Client: The target is a Stage 0 sporulation protein A homolog from Lachnospiraceae, possibly just one domain of it: MNLLIADDENLELKVLEKTIKKYFINELNIFMASNGKTASKISEESDINIALLDIEMPGMNGIALAKLLREKNPECIIIFVSAYDRFDYAIEAMHIKAFDYLLKPWNEEKLCSLISEAIASIKNVEESSNENLQGSQKAVIKKYIKENYKRDISAGDVAGILGYSDVYFSKIFKQLFDDTFINYLTNVRIEKAKVLLKDVSFNIKEVGASVGYTDSNYFTKVFKRAVGMSPSEYSGNL

The starting design is a 67-residue minibinder: DDEDDEDLDEEDAEELREEYEEELEKLKSLFERHGLGFIYRFLQRFIERGRFKGARRLFREMRKLYQ

Co-folded model of the target and the binder:
């Protein structure tokens, strides 16, 4: 895995290299460039996976270099390291979809944490070839519902876990599950109820309460609508 | 540039700061969801330093991309 450091200050290059080697010598091949021309040449000779770019370099600046690296490797992780906290740099970093923007002077622990995250991101993509972001969201939602269906939970509770608004969550849920939250929750509860009805030690009221329905008459209506017969009829046909 | 000192009285600056801090907090989860933690930190610093023109423009650009 190849990491490029580009900064026109030789002292900064040496400090970054030394810091990164201390923790990542077995995972990273480190390349250094003091200008954009040298960085461009390195990128032609080696595939660059992670780039730490100073924005303000004479000649080709770090924004322009980031675009050149992305033409060569569209998956190149771009991290800007800059002394300048400027709005136009923030916008360019956002448009490039930079992984992060570090303000100088940087902290060793923060730099190493960020490099570790970048390495992990690359390894996860290489190991997971499918649309795992949506799969991860679906898995988180499924797990929460599986663990909490007995309780009075709402779409808002799950949205809060994911940091989504209620409106956005409803759209995402429909996209991921081809269903509404309420109907999905109902189906989970009814399938668990079917299992409990096989056990003769539970009466209908106890089964309904165990899967999240405090009103047994309501449970009976929901069960009959979903299964085609009442819980009592279902239990009798076992 | 527009990111230089703004010439606001203290009362107006504090009112804007409170408005933008509230907006930033509402969008925190959006920033985390889309990997925009560094934009959140830019906005936080701009607001704290009274760079409200820069903060407003950055909010606008973010909304163009994710709204």

Where does it sit?

Consultant: Its second and third helices cover a hydrophobic patch formed by the target's Phe87, Ala90, Ile91, Ala93, Met94 and Tyr101. Around the edge, binder arginines pair with the target's Asp85 and Asp100. All structures and binding effects here are computed predictions, not measurements.

Client: The first round is G35R. What does that substitution do?

Consultant: Binder Gly35 lies in a loop, with no lasting contact with the target. With arginine there, predicted affinity increases, and this design becomes the incumbent, the best so far and the base for further changes. Arg35 rests against target Phe99, hydrogen-bonds to its backbone and forms a salt bridge with target Glu117. This new anchor apparently outweighs the contacts that binder Phe46 and Arg51 lose with target Asp85.

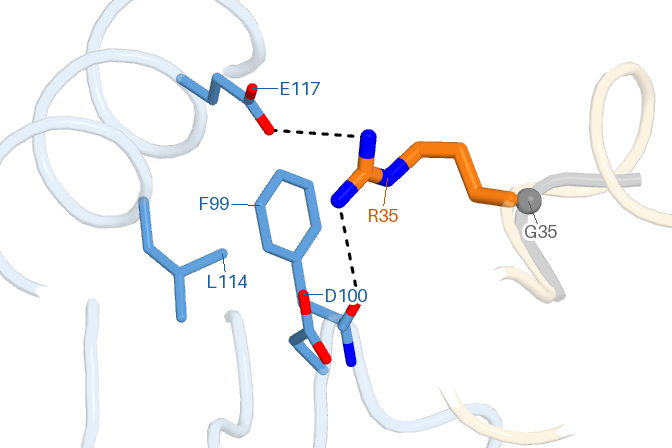
G35R, with the old residue in gray, the new side chain in orange, and target Phe99, Asp100, Leu114 and Glu117 in blue. Throughout, dashed lines are the polar contacts of just the one model drawn; some don't hold up in repeat predictions, and the text doesn't count them.

Client: What about R35V with L58V?

Consultant: Binder Arg35 holds target Phe99 and Glu117, while Leu58, in the third helix, leans on target Ala90 and Ile91. The pair is predicted to destabilize the complex. No reliable binding arrangement emerges, so the new contacts are unknown. Valine may be too short at either position, but the two effects cannot be separated.

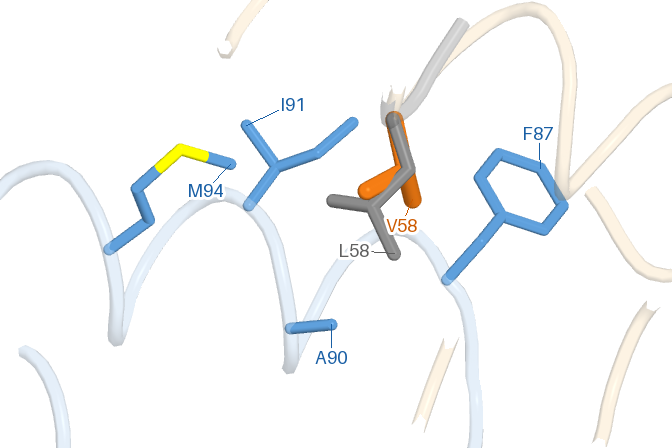
L58V beside target Phe87, Ala90, Ile91 and Met94.

Client: How do R35L, R41Y and F42W fare together?

Consultant: Besides the Arg35 anchor, these replace two residues of the binder's second helix. Arg41 pairs with target Asp100, close to the like charge of target Lys110, and Phe42 lies against target Asp85, Ala90 and Tyr101. Predicted affinity decreases sharply, and the binder cannot be placed with confidence. Removing the charges needed for salt bridges and crowding the interface with tryptophan could both contribute.

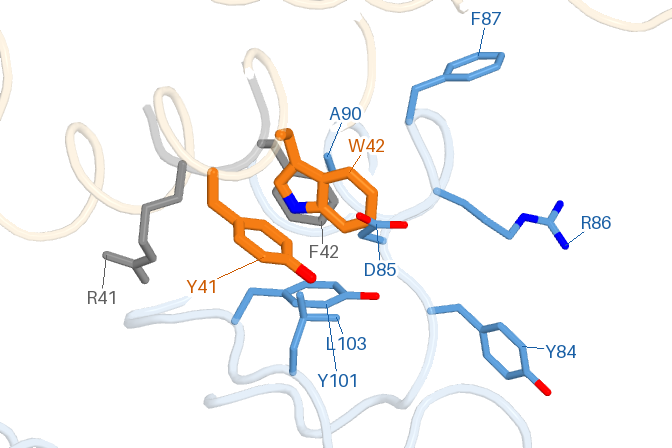
F42W and R41Y laid onto the earlier design's pose, with target residues including Asp85, Phe87, Ala90 and Tyr101.

Client: And E61L?

Consultant: Glu61, in the binder's third helix, touches target Ile91 and hydrogen-bonds to target His95. The substitution is expected to reduce affinity. Leucine meets target Ile91 and Met94, but its side chain cannot make that hydrogen bond. Binder Leu58 also loses target Ala90 and Ile91, and binder Met62 loses target Met94, suggesting that the glutamate helps seat this helix.

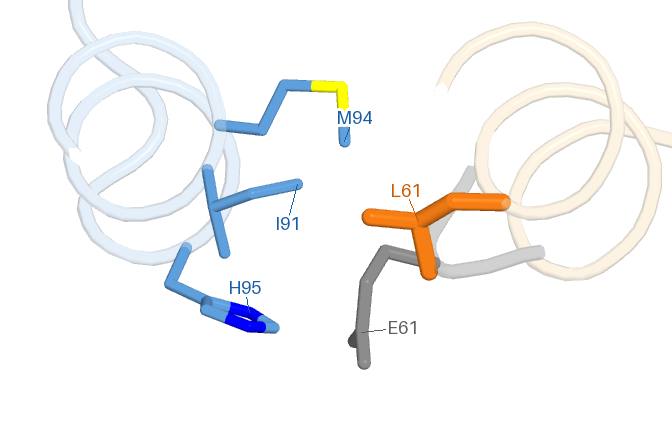
E61L with target Ile91, Met94 and His95.

Client: What happens with M62W?

Consultant: Binder Met62, in the same helix, rests on target Met94. Predicted affinity is essentially unchanged, so the incumbent stays. Tryptophan touches the same residue, and its extra bulk seems to find nothing more to grip.

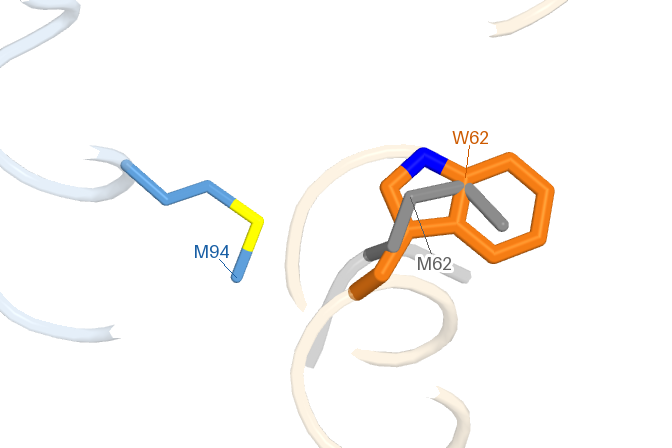
M62W next to target Met94.

Client: What does R49P do?

Consultant: Arg49, late in the binder's second helix, forms a salt bridge with target Asp85. The predicted effect is neutral, and the substitution is not kept. Proline makes no persistent target contact. The bridge appears dispensable, perhaps because binder Arg45 can also pair with that aspartate.

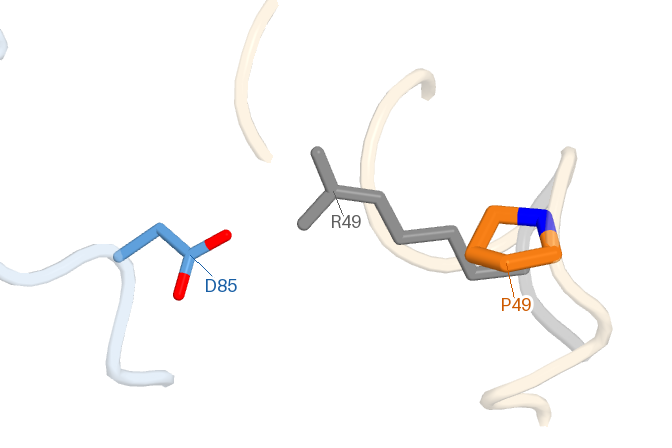
R49P near target Asp85.

Client: How about E48K with K64R?

Consultant: Glu48 and Lys64 sit in the binder's second and third helices, and neither steadily engages the target. The pair is predicted to stabilize the complex, and both join G35R in the incumbent. The new side chains also stay off the target, although binder Phe46 regains contact with target Asp85. A less negative binder may suit the site's acidic rim, but the contacts give no clear explanation, and neither substitution can be credited alone.

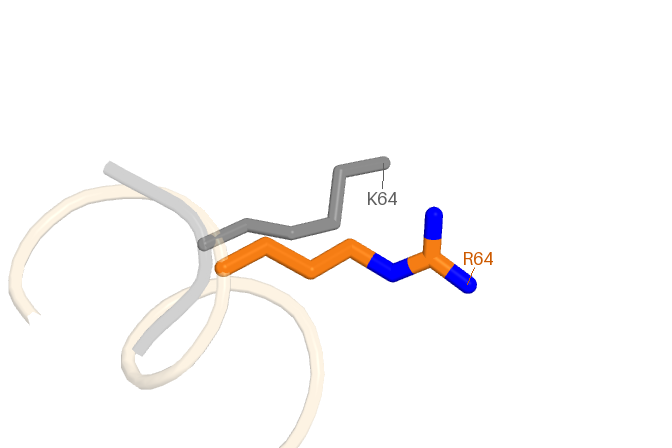
K64R, with no target residue close enough to be drawn.

Client: What comes of E22K?

Consultant: Glu22 is in the binder's first helix and has no regular partner on the target. Predicted affinity stays about level, and the incumbent stands. Lysine finds no partner either, though binder Leu58 picks up target Phe87. Added positive charge is apparently not enough in itself.

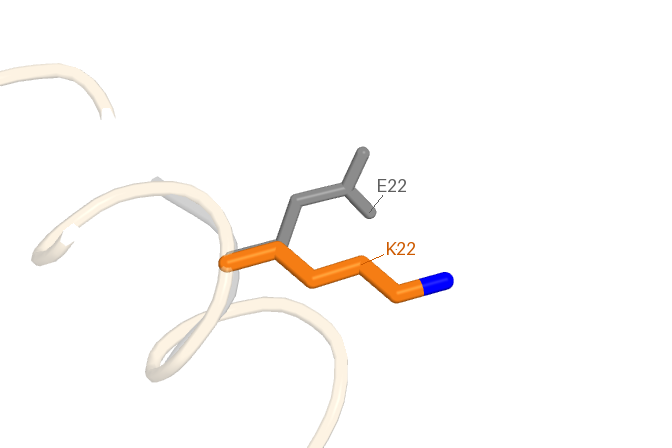
E22K, with no target residue near enough to show.

Client: And F31M?

Consultant: Binder Phe31, also in the first helix, makes no sustained target contact. The predicted effect is positive, so Met31 enters the incumbent. Methionine does not engage the target either, which leaves the gain unexplained by contacts. Altered packing within the binder is one possibility.

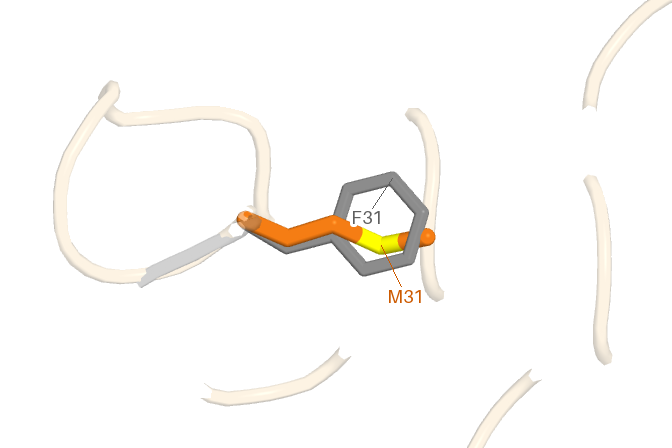
F31M, with no target residue within drawing range.

Client: What does the round with I39A show?

Consultant: Ile39, in the binder's second helix, nestles against target Ala90 and Met94. Predicted affinity decreases. Alanine only grazes Met94, and although binder Phe38 gains contact with that methionine, binder Tyr66 loses it. The larger side chain probably fills hydrophobic space that a methyl group leaves empty.

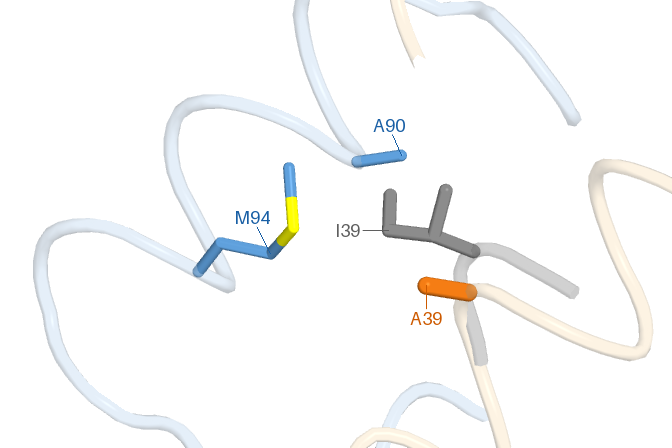
I39A facing target Ala90 and Met94.

Client: What about D2E, L27Y and G54A together?

Consultant: Asp2, in the binder's opening loop, pairs with target Arg86 and touches target Phe87, near the like charge of target Asp88. Binder Leu27, in the first helix, is off the interface, and binder Gly54, in the third, just brushes Phe87. Predicted affinity hardly moves, so none is adopted. Binder Glu2 and Tyr27 make no lasting target contact, and Ala54 still only brushes Phe87. Binder Arg51 loses a hydrogen bond that it makes in the incumbent to the backbone of target Asp85, while binder Leu58 and Leu65 gain target Ile91 and His95, respectively. The gains and losses may cancel.

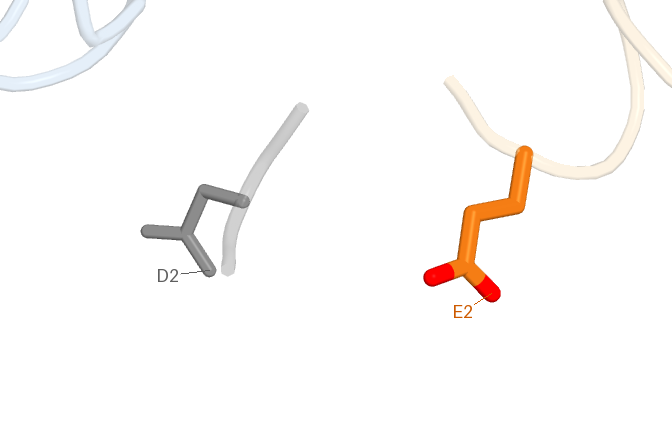
D2E, with the old binder laid onto the new pose and no target residue close enough to draw.

Client: And just D2E with G54A?

Consultant: Again binder Asp2 starts against target Arg86 and Phe87, with binder Gly54 skimming the latter. No real change in affinity is predicted, and the incumbent remains. Glu2 lets go of the target, and Ala54 makes only glancing contact. The match with the previous round suggests that L27Y matters little.

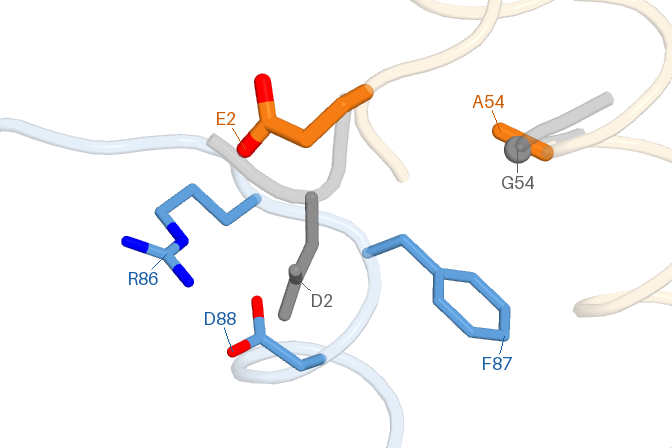
D2E and G54A with target Arg86, Phe87 and Asp88.

Client: What if D2E is paired with R35G?

Consultant: That replaces binder Asp2, at target Arg86 and Phe87, and binder Arg35, at target Phe99 and Glu117. The combination is expected to reduce affinity. Glu2 again disengages, and Gly35 barely reaches target Ala98. Given the first round, losing the arginine anchor is the likely cause.

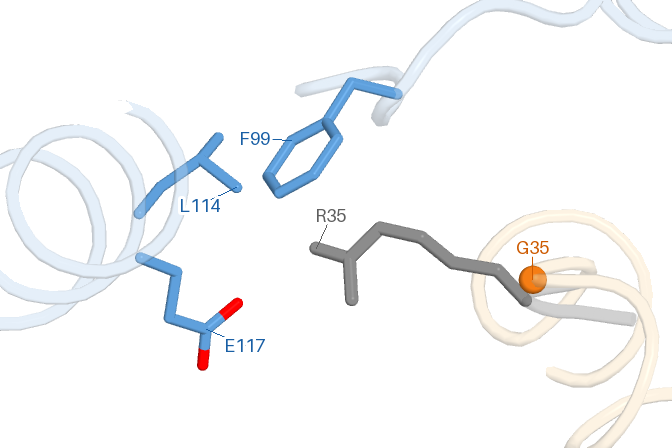
R35G with target Phe99, Leu114 and Glu117.

Client: What does D2E do alone?

Consultant: Binder Asp2 has the same contacts with target Arg86 and Phe87. The predicted effect is neutral, leaving the incumbent in place. Glu2 gives up those contacts, so they seem to be worth little. This also points to R35G as the source of the previous decrease.

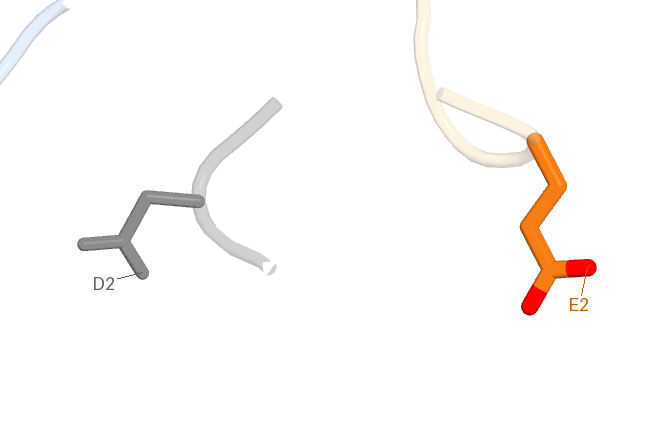
D2E, shown with the old binder laid onto the new pose and no target residue in drawing range.

Client: How do L43S, R51L and G54A fare?

Consultant: Leu43, in the binder's second helix, has no stable target contact. Binder Arg51, in a loop, forms a salt bridge with target Asp85 and hydrogen-bonds to its backbone, and binder Gly54 lightly touches target Phe87. The set is expected to enhance affinity, and all three pass into the incumbent. Ser43 and Leu51 do not hold the target, and Ala54 remains marginal. Elsewhere, binder Leu65 gains target His95, and binder Tyr66 hydrogen-bonds to the backbone of target Met94. Binder Asp2, Ile39 and Phe46 lose target Phe87, Ala90 and Asp85, respectively. The binder may settle in a way that favors the end of its third helix, but no single substitution can take the credit.

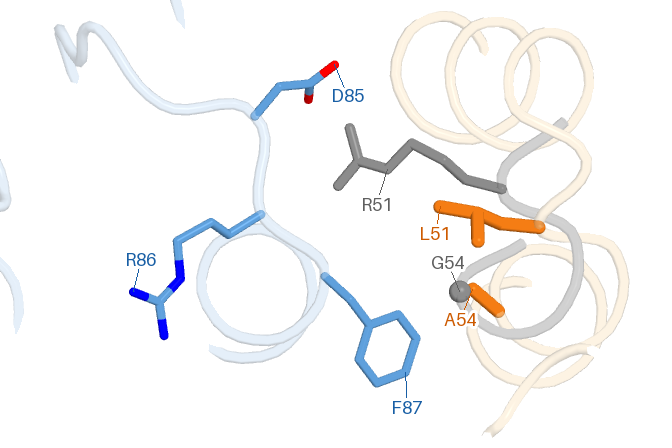
R51L and G54A with target Asp85, Arg86 and Phe87.

Client: What about F38Y, E61G and Y66Q?

Consultant: Phe38, in the binder's second helix, sits against target Ala93, Asp100 and Tyr101. Binder Glu61 touches target Ile91 and Met94 and hydrogen-bonds to His95. Binder Tyr66 lies on target Met94 and Lys97, bonding to the methionine's backbone. The predicted effect is strongly negative. Tyr38 keeps the ring's contacts and adds hydrogen bonds to the backbones of target Ala93 and Ala98, but Gly61 scarcely reaches Met94, Gln66 disengages, and binder Leu65 loses target His95. A loosened third helix is a plausible cause, especially as glycine tends to weaken helices, though the substitutions are not tested separately.

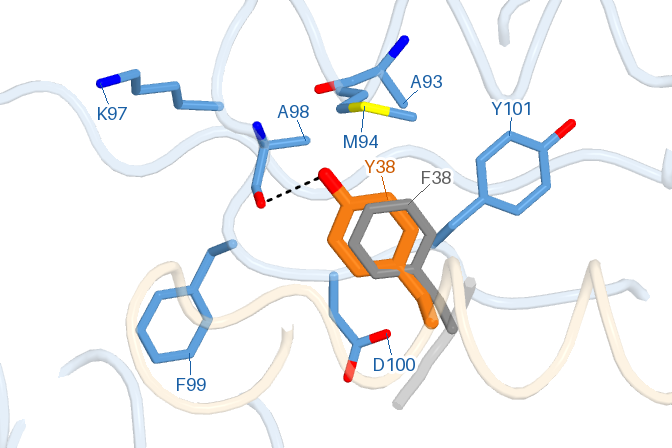
F38Y among target residues including Ala93, Ala98, Asp100 and Tyr101.

Client: Which design is best overall?

Consultant: The incumbent carrying G35R, E48K, K64R, F31M, L43S, R51L and G54A. Its predicted affinity is far higher than the starting design's, and its interface is modelled with confidence. Its sequence is: DDEDDEDLDEEDAEELREEYEEELEKLKSLMERHRLGFIYRFSQRFIKRGLFKAARRLFREMRRLYQ

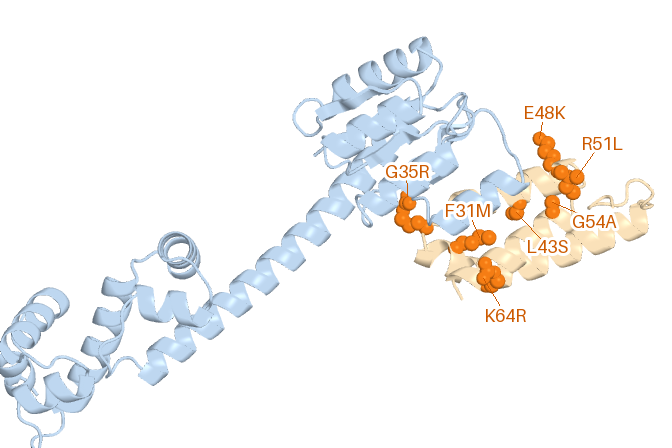
The whole final complex, with the target in pale blue, the binder in pale orange and the side chains that differ from the start as orange spheres.

Client: So what does this target want from a binder?

Consultant: The predictions favor a hydrophobic center with polar anchors around it. The best-supported choices are arginine at binder position 35, reaching target Phe99 and Glu117; a substantial hydrophobic side chain such as isoleucine at 39, against target Met94; and glutamate at 61, hydrogen-bonding to target His95.

The modelled interface also rests on binder aromatics: Phe38 and Phe42 by target Tyr101, Phe46 on target Phe87, and Tyr66 on target Met94. Binder Leu58, Met62 and Leu65 gather around that same methionine, while binder Arg41 and Arg45 pair with target Asp100 and Asp85. Their individual worth is less certain.

The predictions argue against shrinking positions 35 or 39, putting leucine at 61, or replacing several interface anchors at once. Extra bulk at 62 brings no expected gain, and the salt bridges from binder positions 2, 49 and 51 appear expendable. Positions off the interface, such as 31, can also raise predicted affinity, even where contacts do not reveal why.